# Fitting a minibinder to a hydrogenase maturation protease

The chemical problem at this site is that greasy side chains lie among charged ones. A binder has to cover leucine, isoleucine and valine without stranding the acids and arginines around them. The target is a hydrogenase maturation protease from Pseudomonadota, and the binder is a helical protein of 74 residues.

Target: MSVVVFAVGNPSRGDDALGPLLMAGLEQQARPGVHLVSDFQLQIEHALDLEGHQLALFIDAGTGTPAPFDFREIGPAATRPVSSHALAPEAVLQVYADIQRRPPPAAFVLCVCGEDFRLGEGLSPAAERNLAAARGHLERCLEQADPACWRRYIDSLAASELST

Starting binder: SEEEEIRRELKRLLYRAYLIQMNGAAGRKEAKEILEEVLEEARKYGFKEIIDLVYNLLERIRRRARDDDDDDDD

A model of the two together, with the target as the first chain:
């Protein structure tokens, strides 16, 4: 199954490098059927990169994200494109659907919990732990690049949270 | 290939026109101009899928203009 993986973030801004760092690991692995797209932020033209793929993964970092990461399925959502400086992944899916008049690929977000996005900083210690956990999850996802599998992983993560 | 690069560039312009058309009447006019250029090039190269996408977006622009006229009570 063909997967496109988007990684957004600024590698020079502390924990905003979490997406780029995960992407760098994937680039070294050269996985067949996995297409990689990097940028500082999502742009409207990223909808073009969805073409020909059955599955999409958006890798991001956020300070409001539960540790170690959040993993969820997303769908297209209408957006106001005014002065949009950065598009949400849901908006990229919506643009694709509007133009193609077809549903976009099944799409998921992996958002890694970050603490410090200051320019010129390396990763915080907490972000390094979160990165390791996210890397393990990302590798598991890409070994079984299938929407049904990824939905079961979401269910499994939710069940694990309840057991604590 | 050069042909695949042109195909990708025309699609990039088409997605950009989608964003531009959302900026009211001036944006719709600018987007139509971009789409006319994309259409001309797509026909030249026989990119039927791009021709279809252009017509889909032009139809969306017509619906958007109609909605603005209905809601616009200047």

All structures and binding effects here come from computation, and none has been measured.

At the outset, the binder's first helix lies against the target's helical stretch from Ile44 to Asp49 and reaches across to Val95 and Ile99. Its third helix meets the target from Asp98 to Arg101. Mutations always refer to the binder, and each mutant is built on the running best and compared with it.

## 1. M22L and R64A

This mutant models M22L with R64A, and the pair appears to enhance binding. Binder Met22 rests on target Pro81, whereas leucine only grazes the loop from Thr79 to Pro81. Neither residue at binder position 64 makes a steady contact, so the contacts leave the gain unexplained. Both mutations are kept.

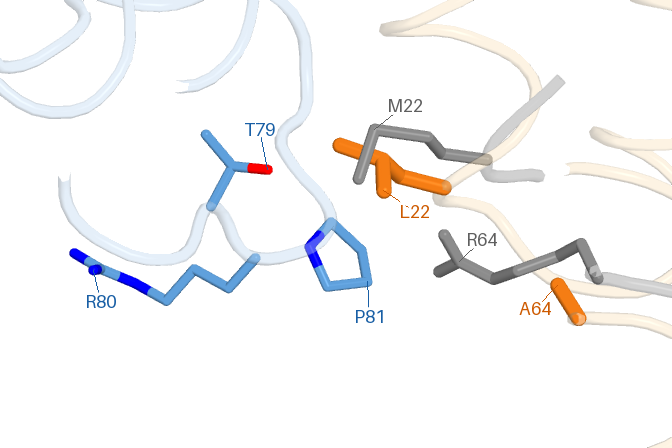
M22L and R64A, with target Thr79, Arg80 and Pro81; in close-ups, old side chains are gray, new ones orange and target residues blue. In every panel, a dashed line is a polar contact in that particular model; the text follows the consensus of the predictions, so the two can differ.

## 2. K11I, L14R and Y18K

K11I, L14R and Y18K: a far worse binder, by prediction. No reliable pose emerges. The mutations remove binder Lys11's salt bridge to target Glu51 and put charges where Leu14 and Tyr18 cover target Ile99. Burying those charges is probably costly, though no single mutation can be blamed.

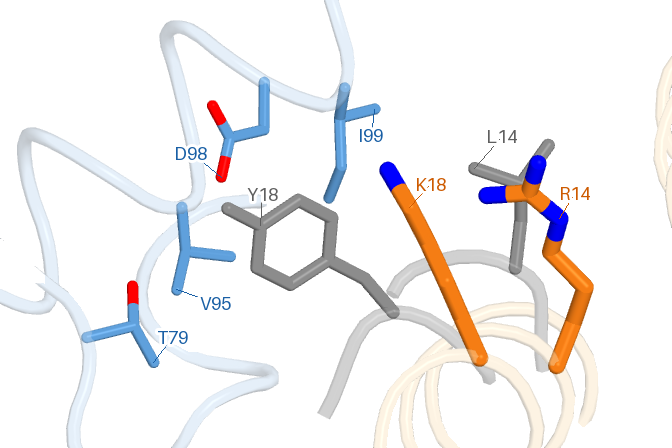
Y18K and L14R, with target Val95, Asp98 and Ile99.

## 3. R12P and N56F

Swap in R12P and N56F, and predicted binding ends up much weaker. Binder residue 12 shifts from target Glu45 to Leu48, and binder Arg8 loses its salt bridge to target Asp49. Phe56 touches target Arg101 but cannot hydrogen-bond to it as asparagine does. Proline may also distort the first helix.

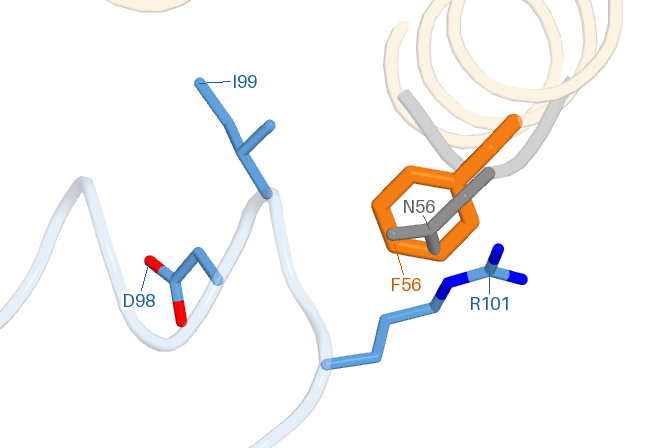
N56F, with target Asp98, Ile99 and Arg101.

## 4. N56Q

Under N56Q, computed binding is far worse. Glutamine keeps the amide but loses the hydrogen bond to target Arg101. Binder Leu53 also leaves target Gln100, and binder Arg60 leaves target Asp98. An extra methylene seems enough to unseat this part of the third helix.

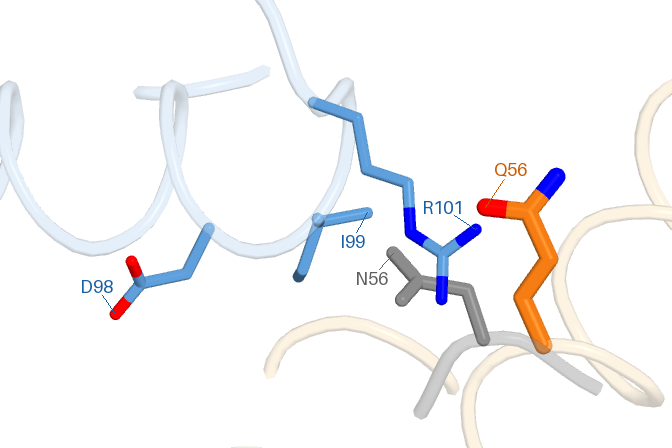
N56Q, with target Asp98, Ile99 and Arg101.

## 5. R12K, Y15D and R16Y

Modeled together, R12K, Y15D and R16Y appear to impair binding severely. The pose changes, and none of the new residues holds a steady contact. Binder Tyr15 normally spans target Ala47, Leu48, Val95 and Ile99, a patch ill suited to aspartate. Binder Arg16's salt bridge to target Glu45 goes too, so the cause may be shared.

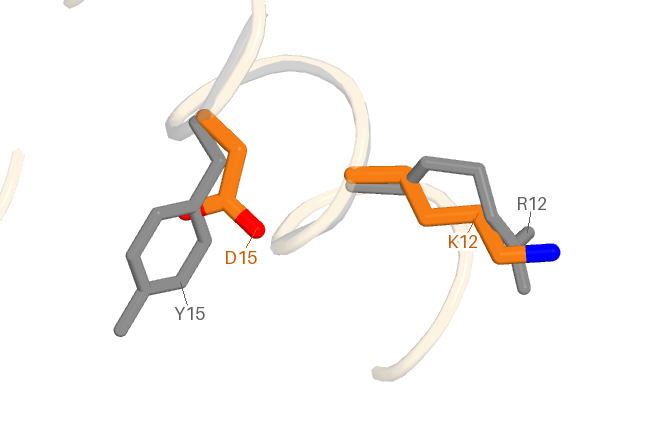
Y15D and R12K, with the old binder laid onto the new pose and no target residue near enough to draw.

## 6. R12Y and L22E

R12Y with L22E: a much poorer binder in the model. Tyr12 still lies against target Glu45 but offers that acid no positive charge, and binder Arg8 loses its bridge to target Asp49. Glu22 gives up leucine's light touch on the target loop. Either mutation could be responsible.

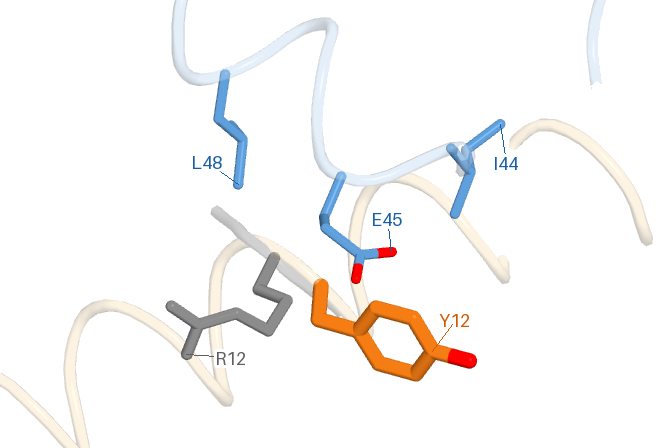
R12Y, with target Ile44, Glu45 and Leu48.

## 7. L53A and N56D

Put in L53A and N56D, and the mutant is expected to bind much like the running best, which stays. Ala53 gives up most of leucine's contact with target Ile99 and Gln100, and Asp56 only brushes target Arg101. Aspartate is about the size of asparagine, hinting that fit matters more here than the hydrogen bond.

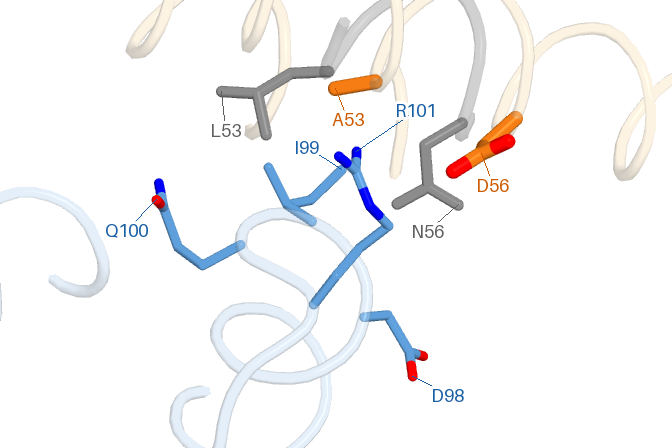
N56D and L53A, with target Asp98, Ile99, Gln100 and Arg101.

## 8. R16H and L22F

With R16H and L22F, predicted binding is worse. His16 loses arginine's salt bridge to target Glu45, while Phe22 settles against target Arg80 and Pro81. Binder Tyr18 and Leu19 also gain contacts, so more contact need not make a better design.

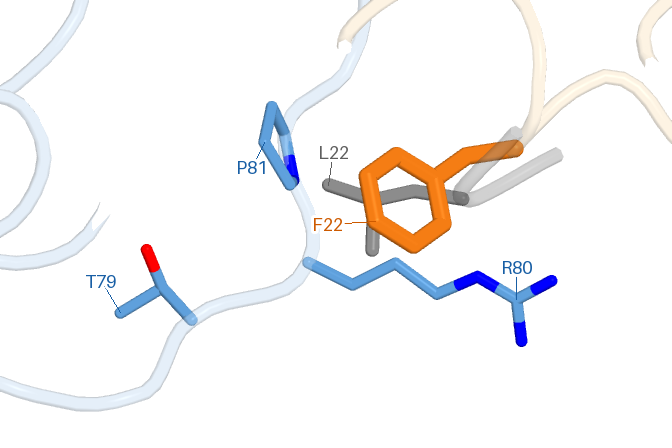
L22F, with target Thr79, Arg80 and Pro81.

## 9. L19G

Here the model carries L19G, which appears to strengthen binding. Binder Leu19 lies on target Ile44 and Val82; glycine hardly reaches Ile44, and binder Tyr18 now takes up that contact. Glycine usually destabilizes a helix, but removing the side chain may let the ring seat better. This becomes the running best.

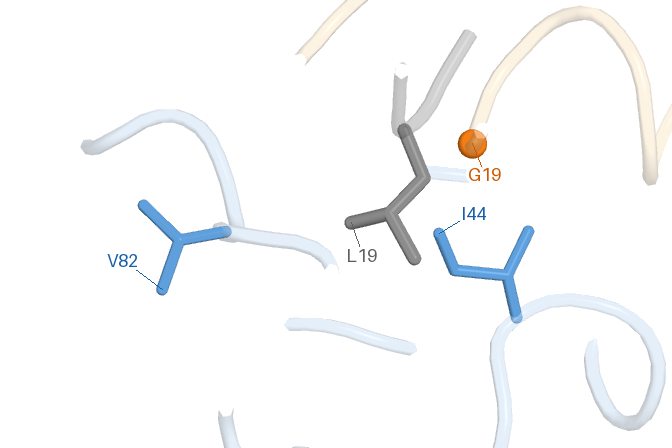
L19G, with target Ile44 and Val82.

## 10. E49D, I50V and R60V

E49D, I50V and R60V: a better predicted binder. Shortening binder Glu49 takes its charge away from target Glu51, plausibly easing repulsion, while binder position 50 makes no steady contact either way. Val60 still touches target Asp98, without arginine's salt bridge. Binder Tyr18 gains target Pro81, and Leu53 returns to target Ile99. The credit cannot be divided, and all three mutations carry forward.

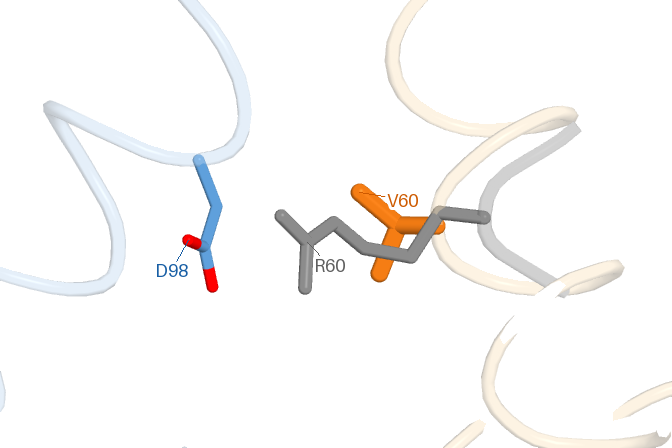
R60V, with target Asp98.

## 11. Y18L

Swap in Y18L and the binder comes out weaker in the model. Leucine keeps target Ile44, Val95 and Ile99 but loses Pro81 and the hydrogen bond to Asp98. Hydrophobicity alone seems insufficient: tyrosine supplies both a broad ring and a hydroxyl for the acid.

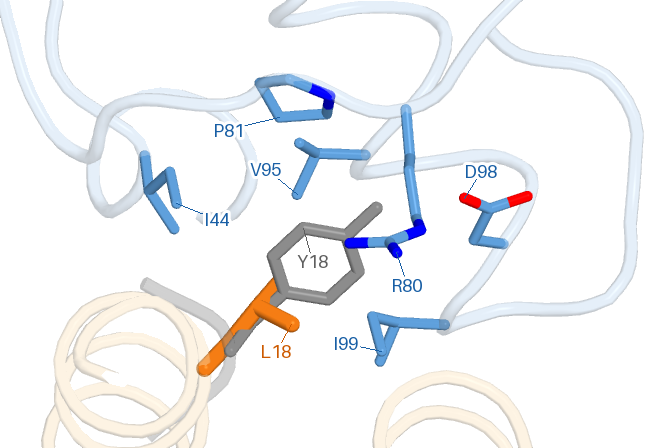
Y18L, with target Ile44, Pro81, Val95, Asp98 and Ile99.

## 12. L14I, L22V and E59S

Under L14I, L22V and E59S, predicted binding is essentially unaffected. Ile14 covers target Ile99 as leucine does. Val22 loses target Pro81, while Ser59 gains a hydrogen bond to target Arg101. These changes may cancel or may each matter little, and none is kept.

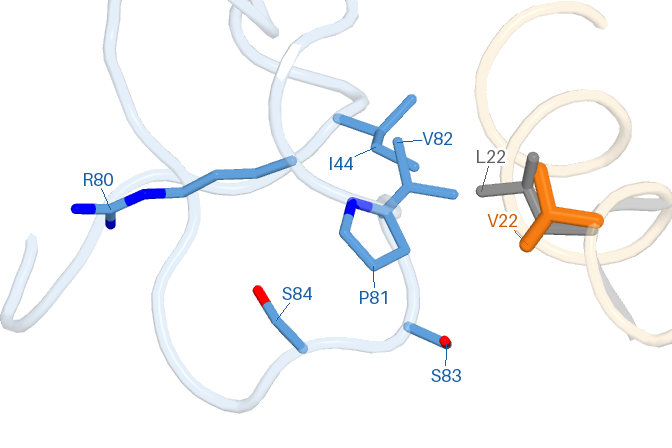
L22V, with target Ile44 and the loop from Arg80 to Ser84.

## 13. Y15N, L53F and A64V

This mutant models Y15N, L53F and A64V, and they appear to damage binding badly. The pose is too uncertain to read. Asparagine is probably too small and polar to replace binder Tyr15 over target Leu48, Val95 and Ile99. Phe53 might also crowd the interface, and Val64's role is unknown.

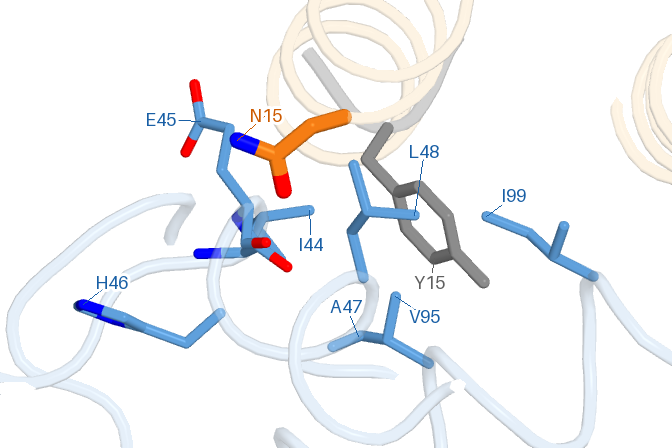
Y15N, with the mutant laid onto the earlier pose beside target Ala47, Leu48, Val95 and Ile99.

## 14. V60I

V60I: no real change in computed binding. Isoleucine meets target Asp98 just as valine does, and the extra carbon finds no new partner. Valine stays.

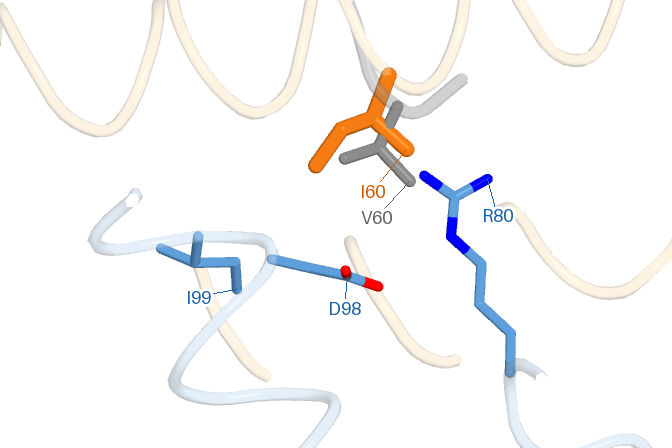
V60I, with target Arg80, Asp98 and Ile99.

## 15. E59D and D69G

Introduce E59D and D69G, and predicted binding stays level with the running best. Asp59 forms a salt bridge with target Arg101, which glutamate only grazes. However, binder Asn56 loses its hydrogen bond to that arginine and binder Arg63 comes close to it, perhaps offsetting the gain. Binder position 69 has no steady contact before or after. Neither mutation is kept.

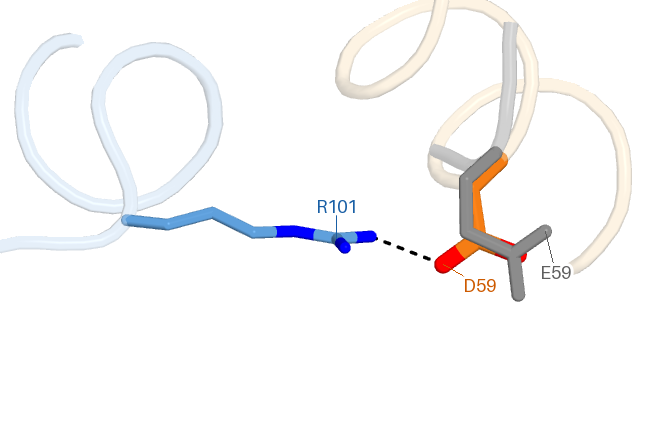
E59D, with target Arg101.

## 16. R8Y and R16N

With R8Y and R16N, expected binding is about the same. Tyr8 keeps arginine's contact with target Leu48, but the salt bridges to target Asp49 and Glu45 both go. These ion pairs seem dispensable here, perhaps because water competes for them. The running best stands.

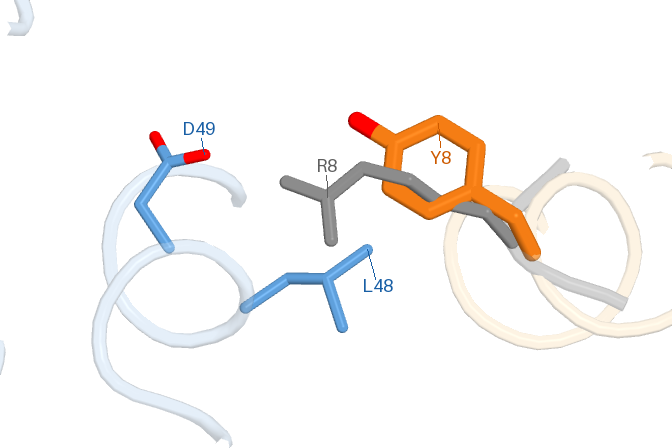
R8Y, with target Leu48 and Asp49.

## 17. N56W

The mutation modeled here is N56W, and it appears to weaken binding greatly. Tryptophan lies against target Asp98, Ile99 and Arg101 but forfeits asparagine's hydrogen bonds to Arg101 and the Ile99 backbone. Binder Lys11, Leu14 and Tyr18 also lose contacts, as though the bulky ring levers the first helix out of place.

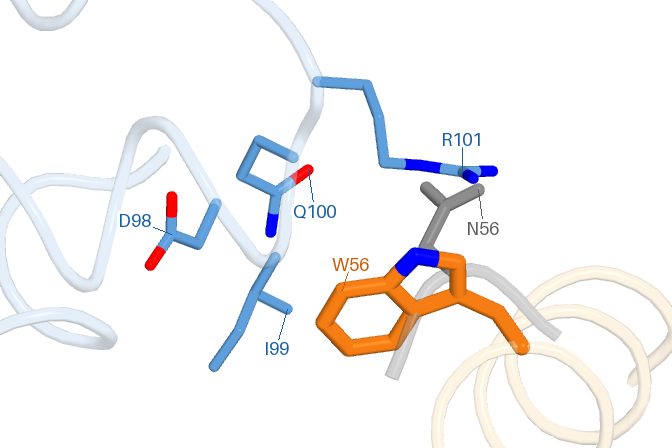
N56W, with target Asp98, Ile99, Gln100 and Arg101.

## 18. L22E

L22E: little change in predicted binding, and it is not kept. Glutamate leaves target Pro81 and just brushes Ile44. This tolerance points to R12Y as the likelier problem in mutant 6, although the background has since changed.

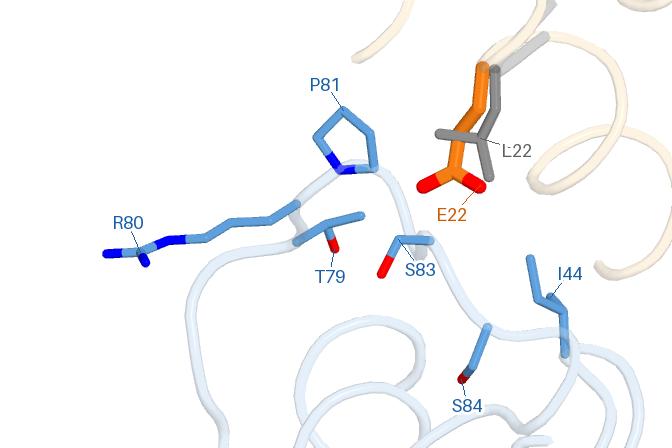
L22E, with target Ile44 and the loop from Thr79 to Ser84.

## What this target wants

The best design overall is mutant 10, carrying L19G, M22L, E49D, I50V, R60V and R64A. It is predicted to bind far better than the starting design, with a confidently modeled interface.

Final binder: SEEEEIRRELKRLLYRAYGIQLNGAAGRKEAKEILEEVLEEARKYGFKDVIDLVYNLLEVIRRAARDDDDDDDD

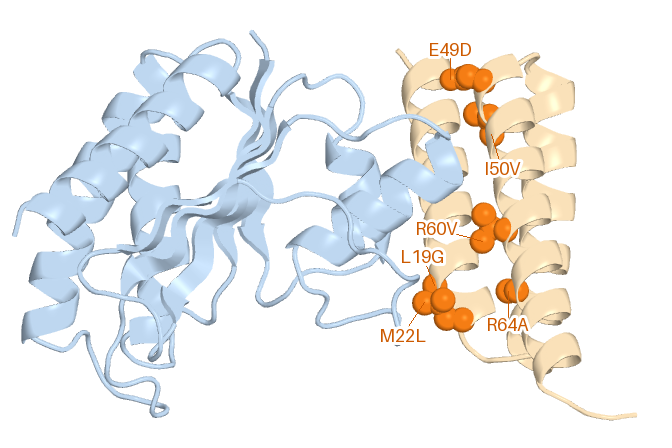
The final complex, with the target pale blue, the binder pale orange and side chains that differ from the start as orange spheres.

The predictions favor tyrosines at binder positions 15 and 18, covering the target's hydrophobic patch around Val95 and Ile99 and hydrogen-bonding to Gln100 and Asp98, respectively. The evidence is direct for Tyr18, whereas Tyr15 is only ever replaced alongside other mutations. Beside them, the models favor an aliphatic residue at binder position 14 and glycine over leucine at 19.

Binder position 56 seems to need a compact polar side chain against target Arg101: asparagine, or possibly aspartate. Every mutant with a larger residue there fares far worse. Valine or isoleucine serves at binder position 60, and position 22 is fairly permissive.

Around the edge, the predictions support keeping binder Lys11 and Arg12, although neither is tested alone, while the salt bridges from Arg8 and Arg16 look optional. They argue against putting charged or small polar residues over the hydrophobic patch, and against adding bulk merely to make more contact.